Side-chain choices for a nanobody against a helix-turn-helix regulator

The chemical problem at this site is that nonpolar side chains, acids, lysines and exposed backbone groups all lie close together, and a binder has to pay for whatever water it strips from the polar ones. The target was a helix-turn-helix transcriptional regulator from Limosilactobacillus fermentum, and the binder was a 117-residue nanobody. Every structure and binding outcome here is a prediction, with no laboratory measurement behind it.

Target sequence: MKTKMTLSAARVNSGYTIKEASSLIGVHWQTLSSWERDSSRLTVKEADALSKLYHVNMDELFFGPKNEFIRKIREQPA

Starting nanobody: QLQLVESGGGLVQAGGSLRLSCTASGSVVVHGWFRQGPGKEREFVASINLILDSTYYVDSVKGRFTISRDNAKNTLYLQMNSLKSEDTAVYYCAADADSSSDPGIHWGKGTRVTVSS

Backbone model:
Amino acid sequence: MKTKMTLSAARVNSGYTIKEASSLIGVHWQTLSSWERDSSRLTVKEADALSKLYHVNMDELFFGPKNEFIRKIREQPA
Amino acid sequence: QLQLVESGGGLVQAGGSLRLSCTASGSVVVHGWFRQGPGKEREFVASINLILDSTYYVDSVKGRFTISRDNAKNTLYLQMNSLKSEDTAVYYCAADADSSSDPGIHWGKGTRVTVSS
């Protein structure tokens, strides 16, 4: 089963610190941190910019509260 | 392959100004500047994100440096005013291509900026 990737995981896999990625997106690092905590309200342009920066297709990214993602992973059968 | 050509570096007295240029050979989605000072790690300076039409600066250059871009020429500029000795570095142009076949950040060869006291 293919698990979608959170924004924070995609960033780390791309080799970026939060400050590097936020700088390349053009937002304050606290803004990107808040998006990584809950990405459910990203605009299409914001999601597109992150997808392109991280080279991960949008359909492979999880958008939503990170805590909900973690809870769903922990509740999945092995 | 995306190619980046920088120019405009040189020797300048403290308080002076320089303008750096970087021309990209193809379409980009992010275009920016990093620098590496003597004995230091490479650090972010400024960038433009072309998807979001956003600009961003490291705090140490805010109010002194201005990033801009001529989209018709595919050329990025960095206007550096009120230069200080700590701005001495090799300045690298960086860009991410608008192409899935050419992923990742591409780097120019760098242009040296020396600020003398």
């Amino acid at each position: 089963m293919k698990t979608k990737m959170t924004l924070s995981a995609a960033r780390v896999n791309s080799g970026y610190t939060i400050k590097e990625a936020s700088s390349l997106i053009g937002v304050h690092w606290q803004t990107l941190s808040s998006w990584e905590r809950d990405s459910s309200r990203l605009t299409v342009k914001e999601a597109d910019a992150l997808s392109k920066l991280y080279h991960v297709n949008m359909d492979e990214l999880f958008f939503g509260p990170k805590n909900e993602f973690i809870r769903k992973i922990r509740e999945q059968p092995a | 392959q995306l190619q980046l050509v920088e120019s405009g570096g040189g020797l300048v007295q403290a308080g002076g100004s320089l303008r750096l240029s970087c021309t990209a050979s193809g379409s980009v989605v992010v275009h920016g500047w990093f620098r590496q000072g003597p004995g230091k790690e490479r650090e972010f300076v400024a960038s433009i994100n072309l998807i979001l039409d956003s600009t961003y600066y490291v705090d140490s250059v805010k109010g002194r440096f201005t990033i801009s871009r001529d989209n018709a020429k595919n050329t990025l500029y960095l206007q550096m005013n009120s230069l200080k000795s700590e701005d001495t570095a090799v300045y690298y142009c960086a860009a991410d291509a608008d192409s899935s076949s050419d992923p990742g950040i591409h780097w120019g060869k760098g242009t040296r900026v020396t600020v003398s006291s």

Numbering runs sequentially along each chain and follows no antibody scheme. In the starting model, binder Ile51 and Leu52 lay against the target helix bearing Ala49, while binder Ser47, Asn49 and Ser54 hydrogen-bonded to the target backbone from Ser23 to Ile25. Binder Asp96, Pro103 and Gly104 gathered around target His55. Each step was compared with the current lead, meaning the best design up to that point.

1. The L52I variant, set against the starting design, was predicted to be a far weaker binder. Leu52 had rested against target Ile25, Lys45, Glu46 and Ala49, and with isoleucine the nanobody could not be placed reliably. The two side chains are isomers, so shape was the likely issue: isoleucine branches closer to the backbone. Leucine stayed.

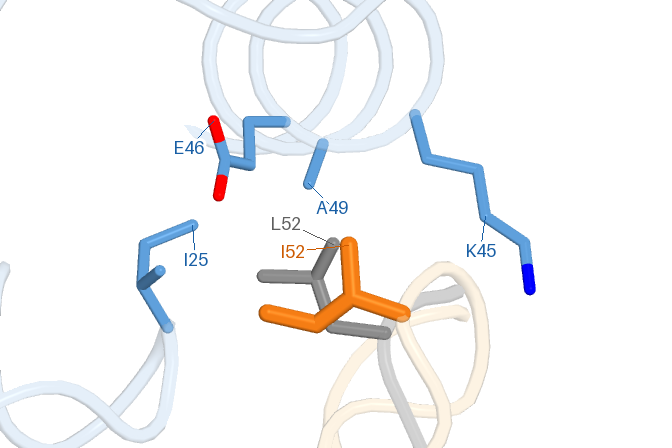
L52I beside target Ile25, Lys45, Glu46 and Ala49, with the old side chain gray, the new one orange and target residues blue. In every panel, a dashed line is a polar contact in that particular model; some don't hold up in repeat predictions, and the text doesn't count them.

2. Once I51Q was introduced, the modelled interaction weakened. Ile51 had lain on target Ala49 and Lys52, and the variant gave no dependable arrangement to inspect. An alanine methyl and a lysine's hydrocarbon stem plausibly suit a nonpolar partner better than an amide. Isoleucine was kept.

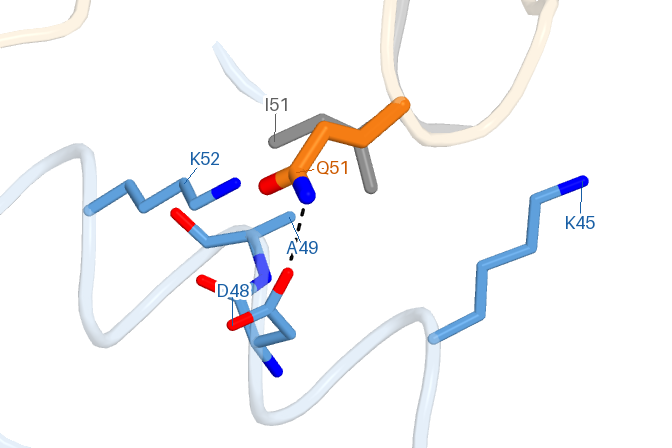
I51Q with target Lys45, Asp48, Ala49 and Lys52.

3. Per the model, G104Q lowered affinity for the target. The backbone of Gly104 had hydrogen-bonded to target His55, while the glutamine variant's placement was uncertain. Glycine allows tight approaches and unusual backbone angles, either of which this binder loop may have needed. The lead was unchanged.

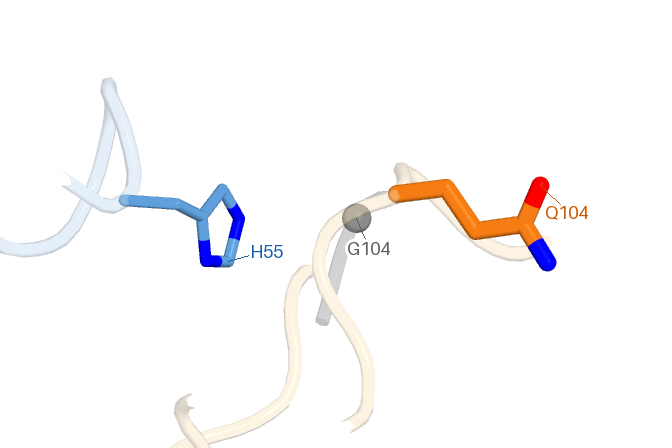
G104Q with target His55.

4. The takeaway for P103S was that predicted binding held about steady. Serine leaned on target His55 just as proline had, which suggests that the contact did not depend on the rigid ring. With no clear gain, Pro103 remained.

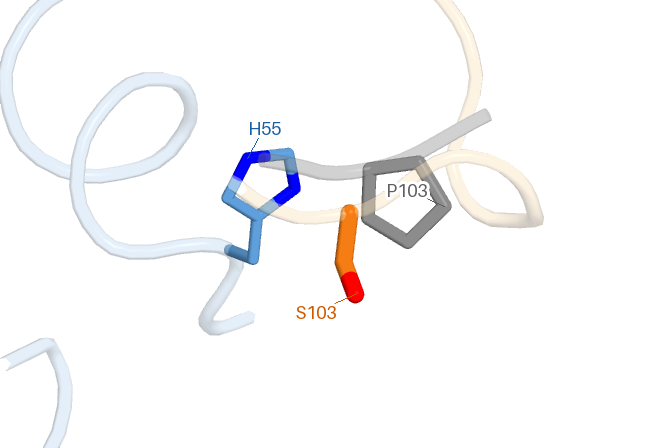
P103S alongside target His55.

5. The S54R change seemed, by prediction, to help. Ser54 had hydrogen-bonded to the backbone of target Ile25 and touched Gly26, and arginine kept only the Gly26 contact. Those contacts do not explain a gain, although a long, positive side chain might benefit from acidic target residues nearby. This variant became the current lead.

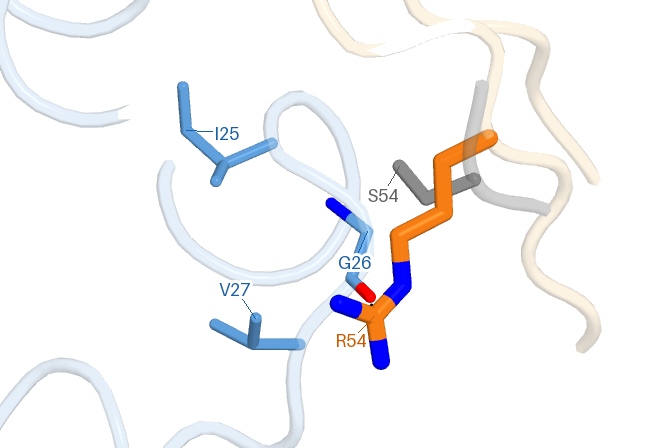
S54R with target Ile25, Gly26 and Val27.

6. Once G104S was made, the computed interaction was undermined. In the new lead, Gly104 only grazed target Tyr16 and His55. Serine still brushed His55, but neighbouring binder Ile105 lost its contact with target Tyr16, so even a small side chain may have shifted the loop. Glycine stayed.

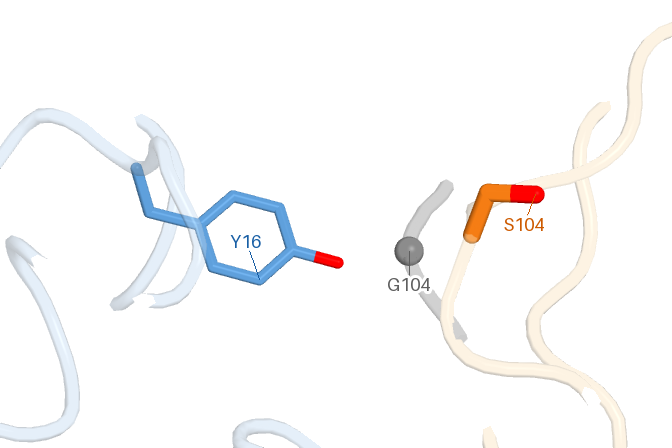
G104S with target Tyr16.

7. Against the current lead, the I105E variant was predicted to bind far more weakly. Ile105 had covered target Tyr16 and Leu24, and no trustworthy complex emerged with glutamate. A carboxylate between an aromatic ring and a leucine would probably give up water for little return. The substitution was dropped.

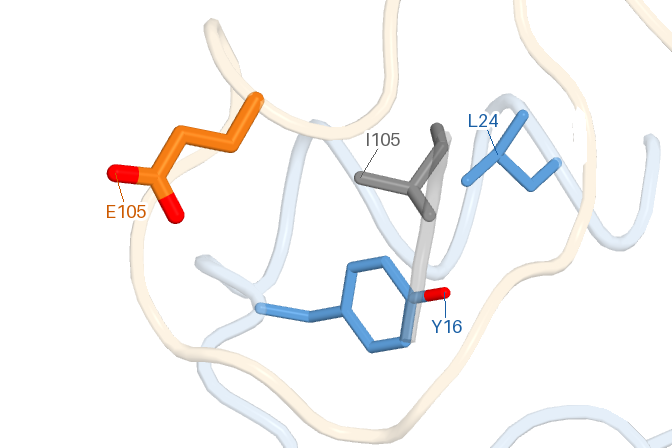
I105E laid onto the earlier design's pose, with target Tyr16 and Leu24.

8. With A97G introduced, the modelled interaction persisted essentially unaltered. Both alanine and glycine only skimmed target His55, so the methyl group apparently contributed little. The lead kept Ala97.

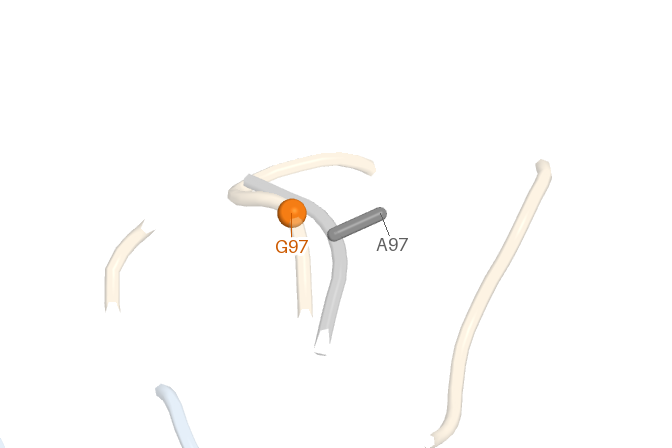
A97G, with no target residue close enough to be drawn.

9. According to the model, L52W lowered affinity sharply. The variant had no reliable bound position, so its contacts could not be read. The space that leucine occupied among target Ile25, Lys45, Glu46 and Ala49 probably could not take an indole. Together with L52I, this suggested that being hydrophobic was not enough here, and Leu52 was retained.

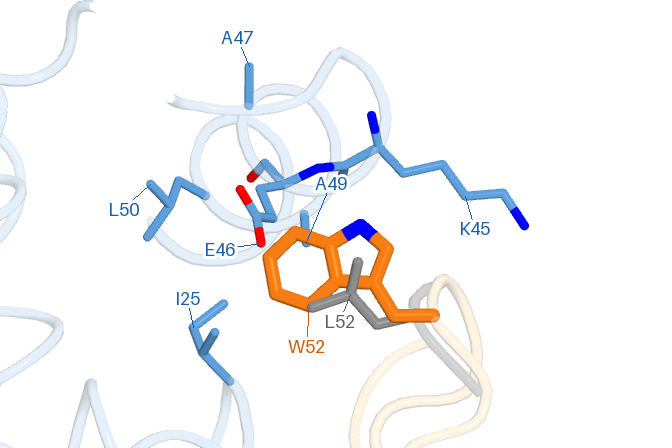
L52W laid onto the earlier design's pose, with target Ile25, Lys45, Glu46, Ala47, Ala49 and Leu50.

10. For G104H, the upshot was that predicted binding deteriorated. Histidine made only glancing contact with target His55, and binder Ile105 again came off target Tyr16. Three quite different replacements had now fared worse, which pointed to the loss of glycine itself as the likely cause. Gly104 stayed.

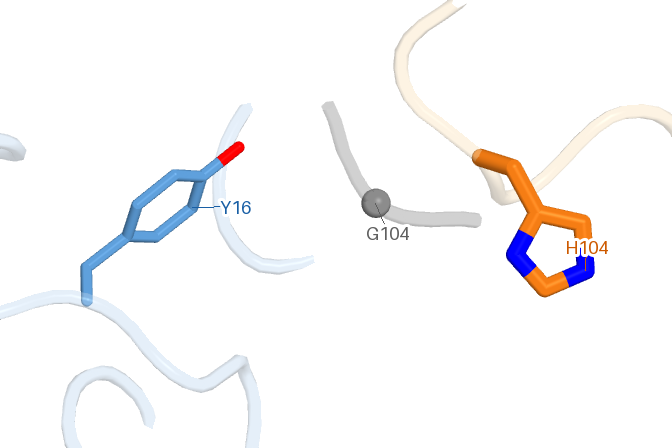
G104H alongside target Tyr16.

11. The N49T change appeared to hurt badly in the prediction. Asn49 had hydrogen-bonded to the backbone of target Leu24 while resting on Ile25, and the threonine variant could not be positioned with confidence. Threonine can form hydrogen bonds too, but it is shorter and branched, so it may not have reached the same backbone group. Asparagine was kept.

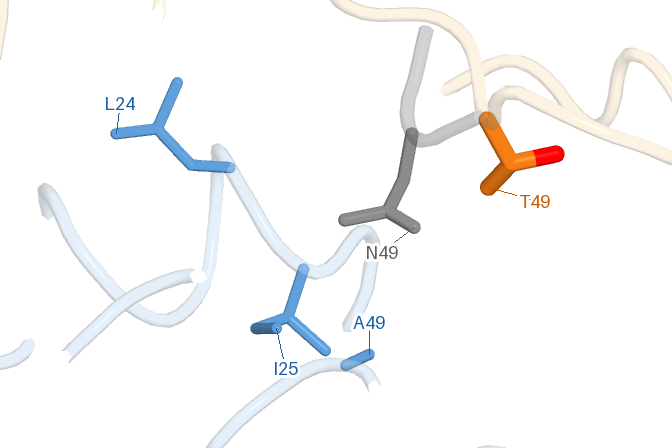
N49T laid onto the earlier design's pose, with target Leu24, Ile25 and Ala49.

12. Making R54Y undermined the computed interaction. Tyrosine kept arginine's contact with target Gly26 and added Val27, but binder Leu52 lost its contact with target Ile25. The ring may have gained surface at a neighbour's expense, and it also removed a positive charge. Arg54 remained.

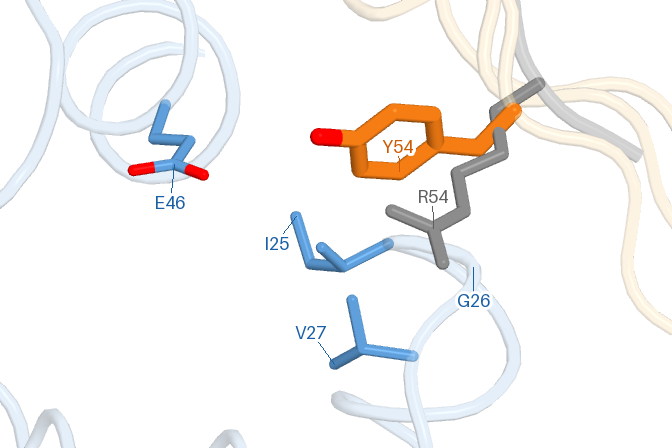
R54Y with target Ile25, Gly26, Val27 and Glu46.

13. The D96V variant, set against the current lead, was predicted to be a far stronger binder. Asp96 had touched and hydrogen-bonded to target His55, whereas valine only brushed Tyr16, Lys52, Leu53 and His55. Such light contacts hardly account for so large a gain. One reasonable inference is that partly burying a carboxylate cost more than its hydrogen bond repaid. Val96 joined Arg54 in the lead.

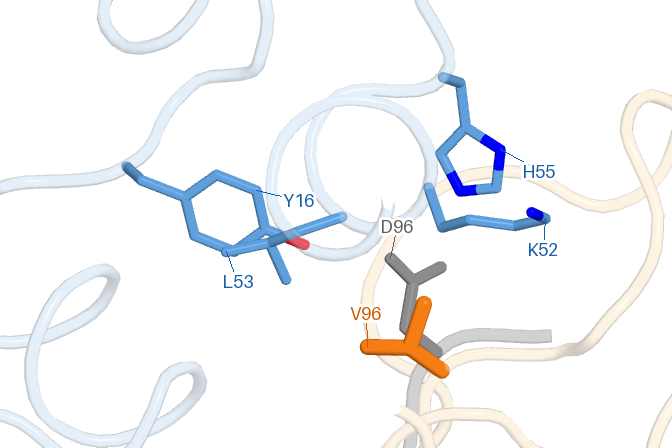
D96V with target Tyr16, Lys52, Leu53 and His55.

14. After D102T was introduced, the modelled interaction stayed much as it was. Asp102 had scarcely reached target His55, and threonine made no consistent contact with the target. Removing an acid presumably mattered little where water could still surround it. The substitution was not carried forward.

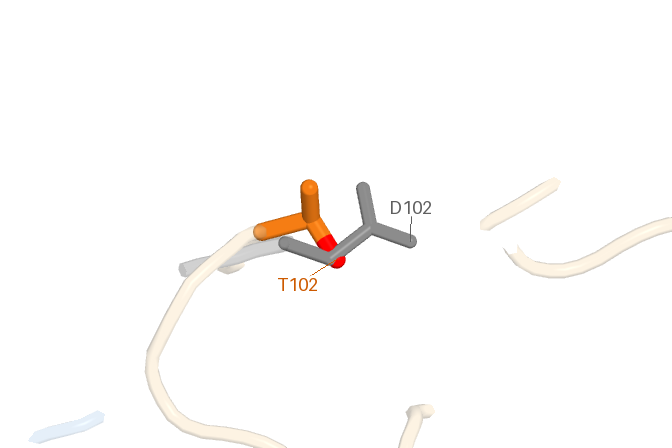
D102T, with no target residue near enough to appear.

15. Per the model, I51E greatly lowered affinity. Glutamate kept the contact with target Ala49 and formed a salt bridge to Lys52, but it also sat close to target Asp48. Repulsion between the acids, along with the loss of a nonpolar side chain, probably outweighed the new ion pair. Ile51 stayed.

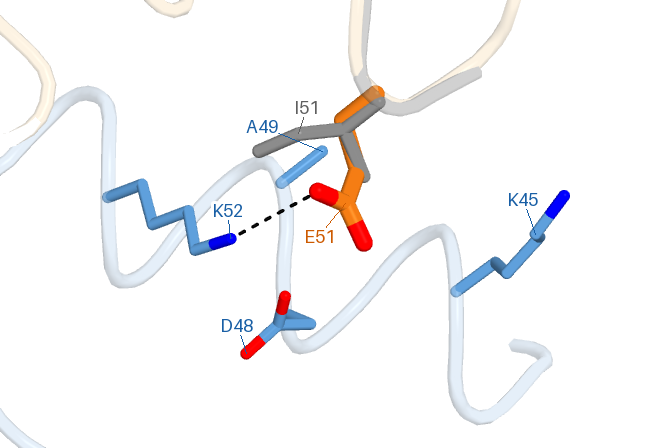
I51E among target Lys45, Asp48, Ala49 and Lys52.

16. The takeaway for I51F was that predicted binding deteriorated severely. Phenylalanine touched target Lys45 and Asp48 as well as isoleucine's partners, Ala49 and Lys52. The wider footprint may have meant crowding the helix or screening its charges from water. Isoleucine, compact and nonpolar, was retained.

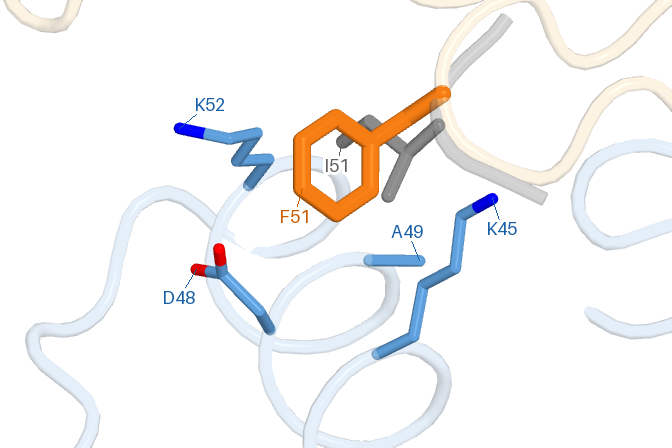
I51F beside target Lys45, Asp48, Ala49 and Lys52.

17. The R54E change seemed to hurt predicted binding. In the current lead, Arg54 by now formed a salt bridge with target Glu46, while glutamate merely grazed Ile25 and Gly26. Reversing the charge removed that pairing, and a preference for a cation would also fit arginine's advantage over serine and tyrosine. Arg54 was kept.

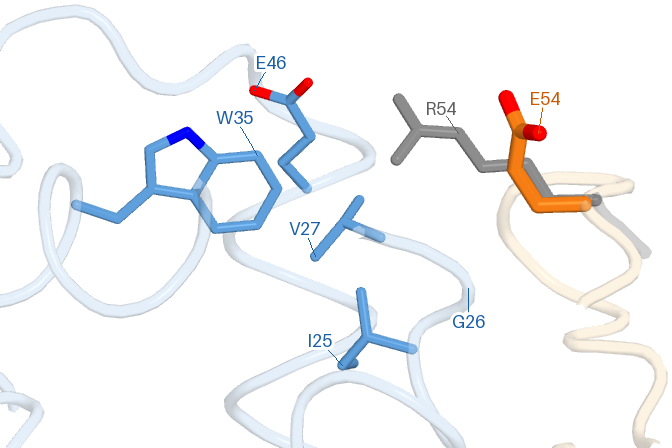
R54E with target Ile25, Gly26, Val27, Trp35 and Glu46.

18. Once V30A was made, the computed interaction was strengthened. Alanine sat against target Leu24 as valine had, and the differences lay elsewhere. Binder Tyr56 gained a hydrogen bond to the backbone of target His28 and left Ser23. Target His55 gained a hydrogen bond with the binder's Ala97 backbone and a contact with Ser100, while losing Pro103. The smaller side chain may have let the nanobody settle differently, and it was carried forward.

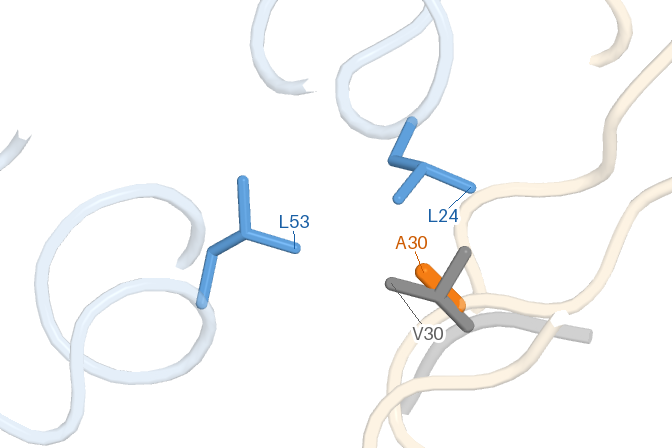
V30A with target Leu24 and Leu53.

The best design overall therefore carried V30A, S54R and D96V. It was predicted to bind far better than the start, and its interface was modelled with confidence.

Final nanobody: QLQLVESGGGLVQAGGSLRLSCTASGSVVAHGWFRQGPGKEREFVASINLILDRTYYVDSVKGRFTISRDNAKNTLYLQMNSLKSEDTAVYYCAAVADSSSDPGIHWGKGTRVTVSS

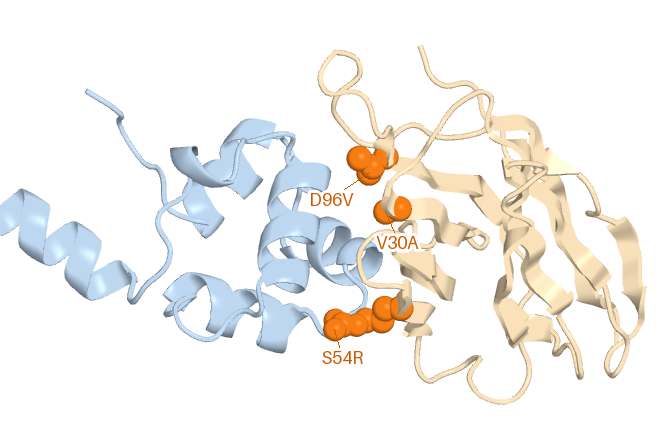
The whole final complex, with the target pale blue, the binder pale orange and the side chains that differ from the start as orange spheres.

Against this target, the predictions favored closely fitted aliphatic side chains on the binder: Ile51 and Leu52 on the target helix around Ala49, and Ile105 over target Tyr16 and Leu24. They also favored Asn49 for reaching the backbone of target Leu24, and a long cation, Arg54, near target Glu46. Binder Phe44, Ser47 and Tyr56 contacted the target stretch from Ser23 to His28 but were never varied, so their preferences remain open.

Around those anchors, the models preferred small or uncharged binder residues: alanine over valine at 30, valine over aspartate at 96 beside target Leu53, and glycine at 104. Positions 97, 102 and 103 each tolerated the one substitution tried. The predictions argued against aromatic bulk at 51, 52 or 54, acids at 51, 54, 96 or 105, glutamine at 51, branching next to the backbone at 49 or 52, and every side chain tried at 104.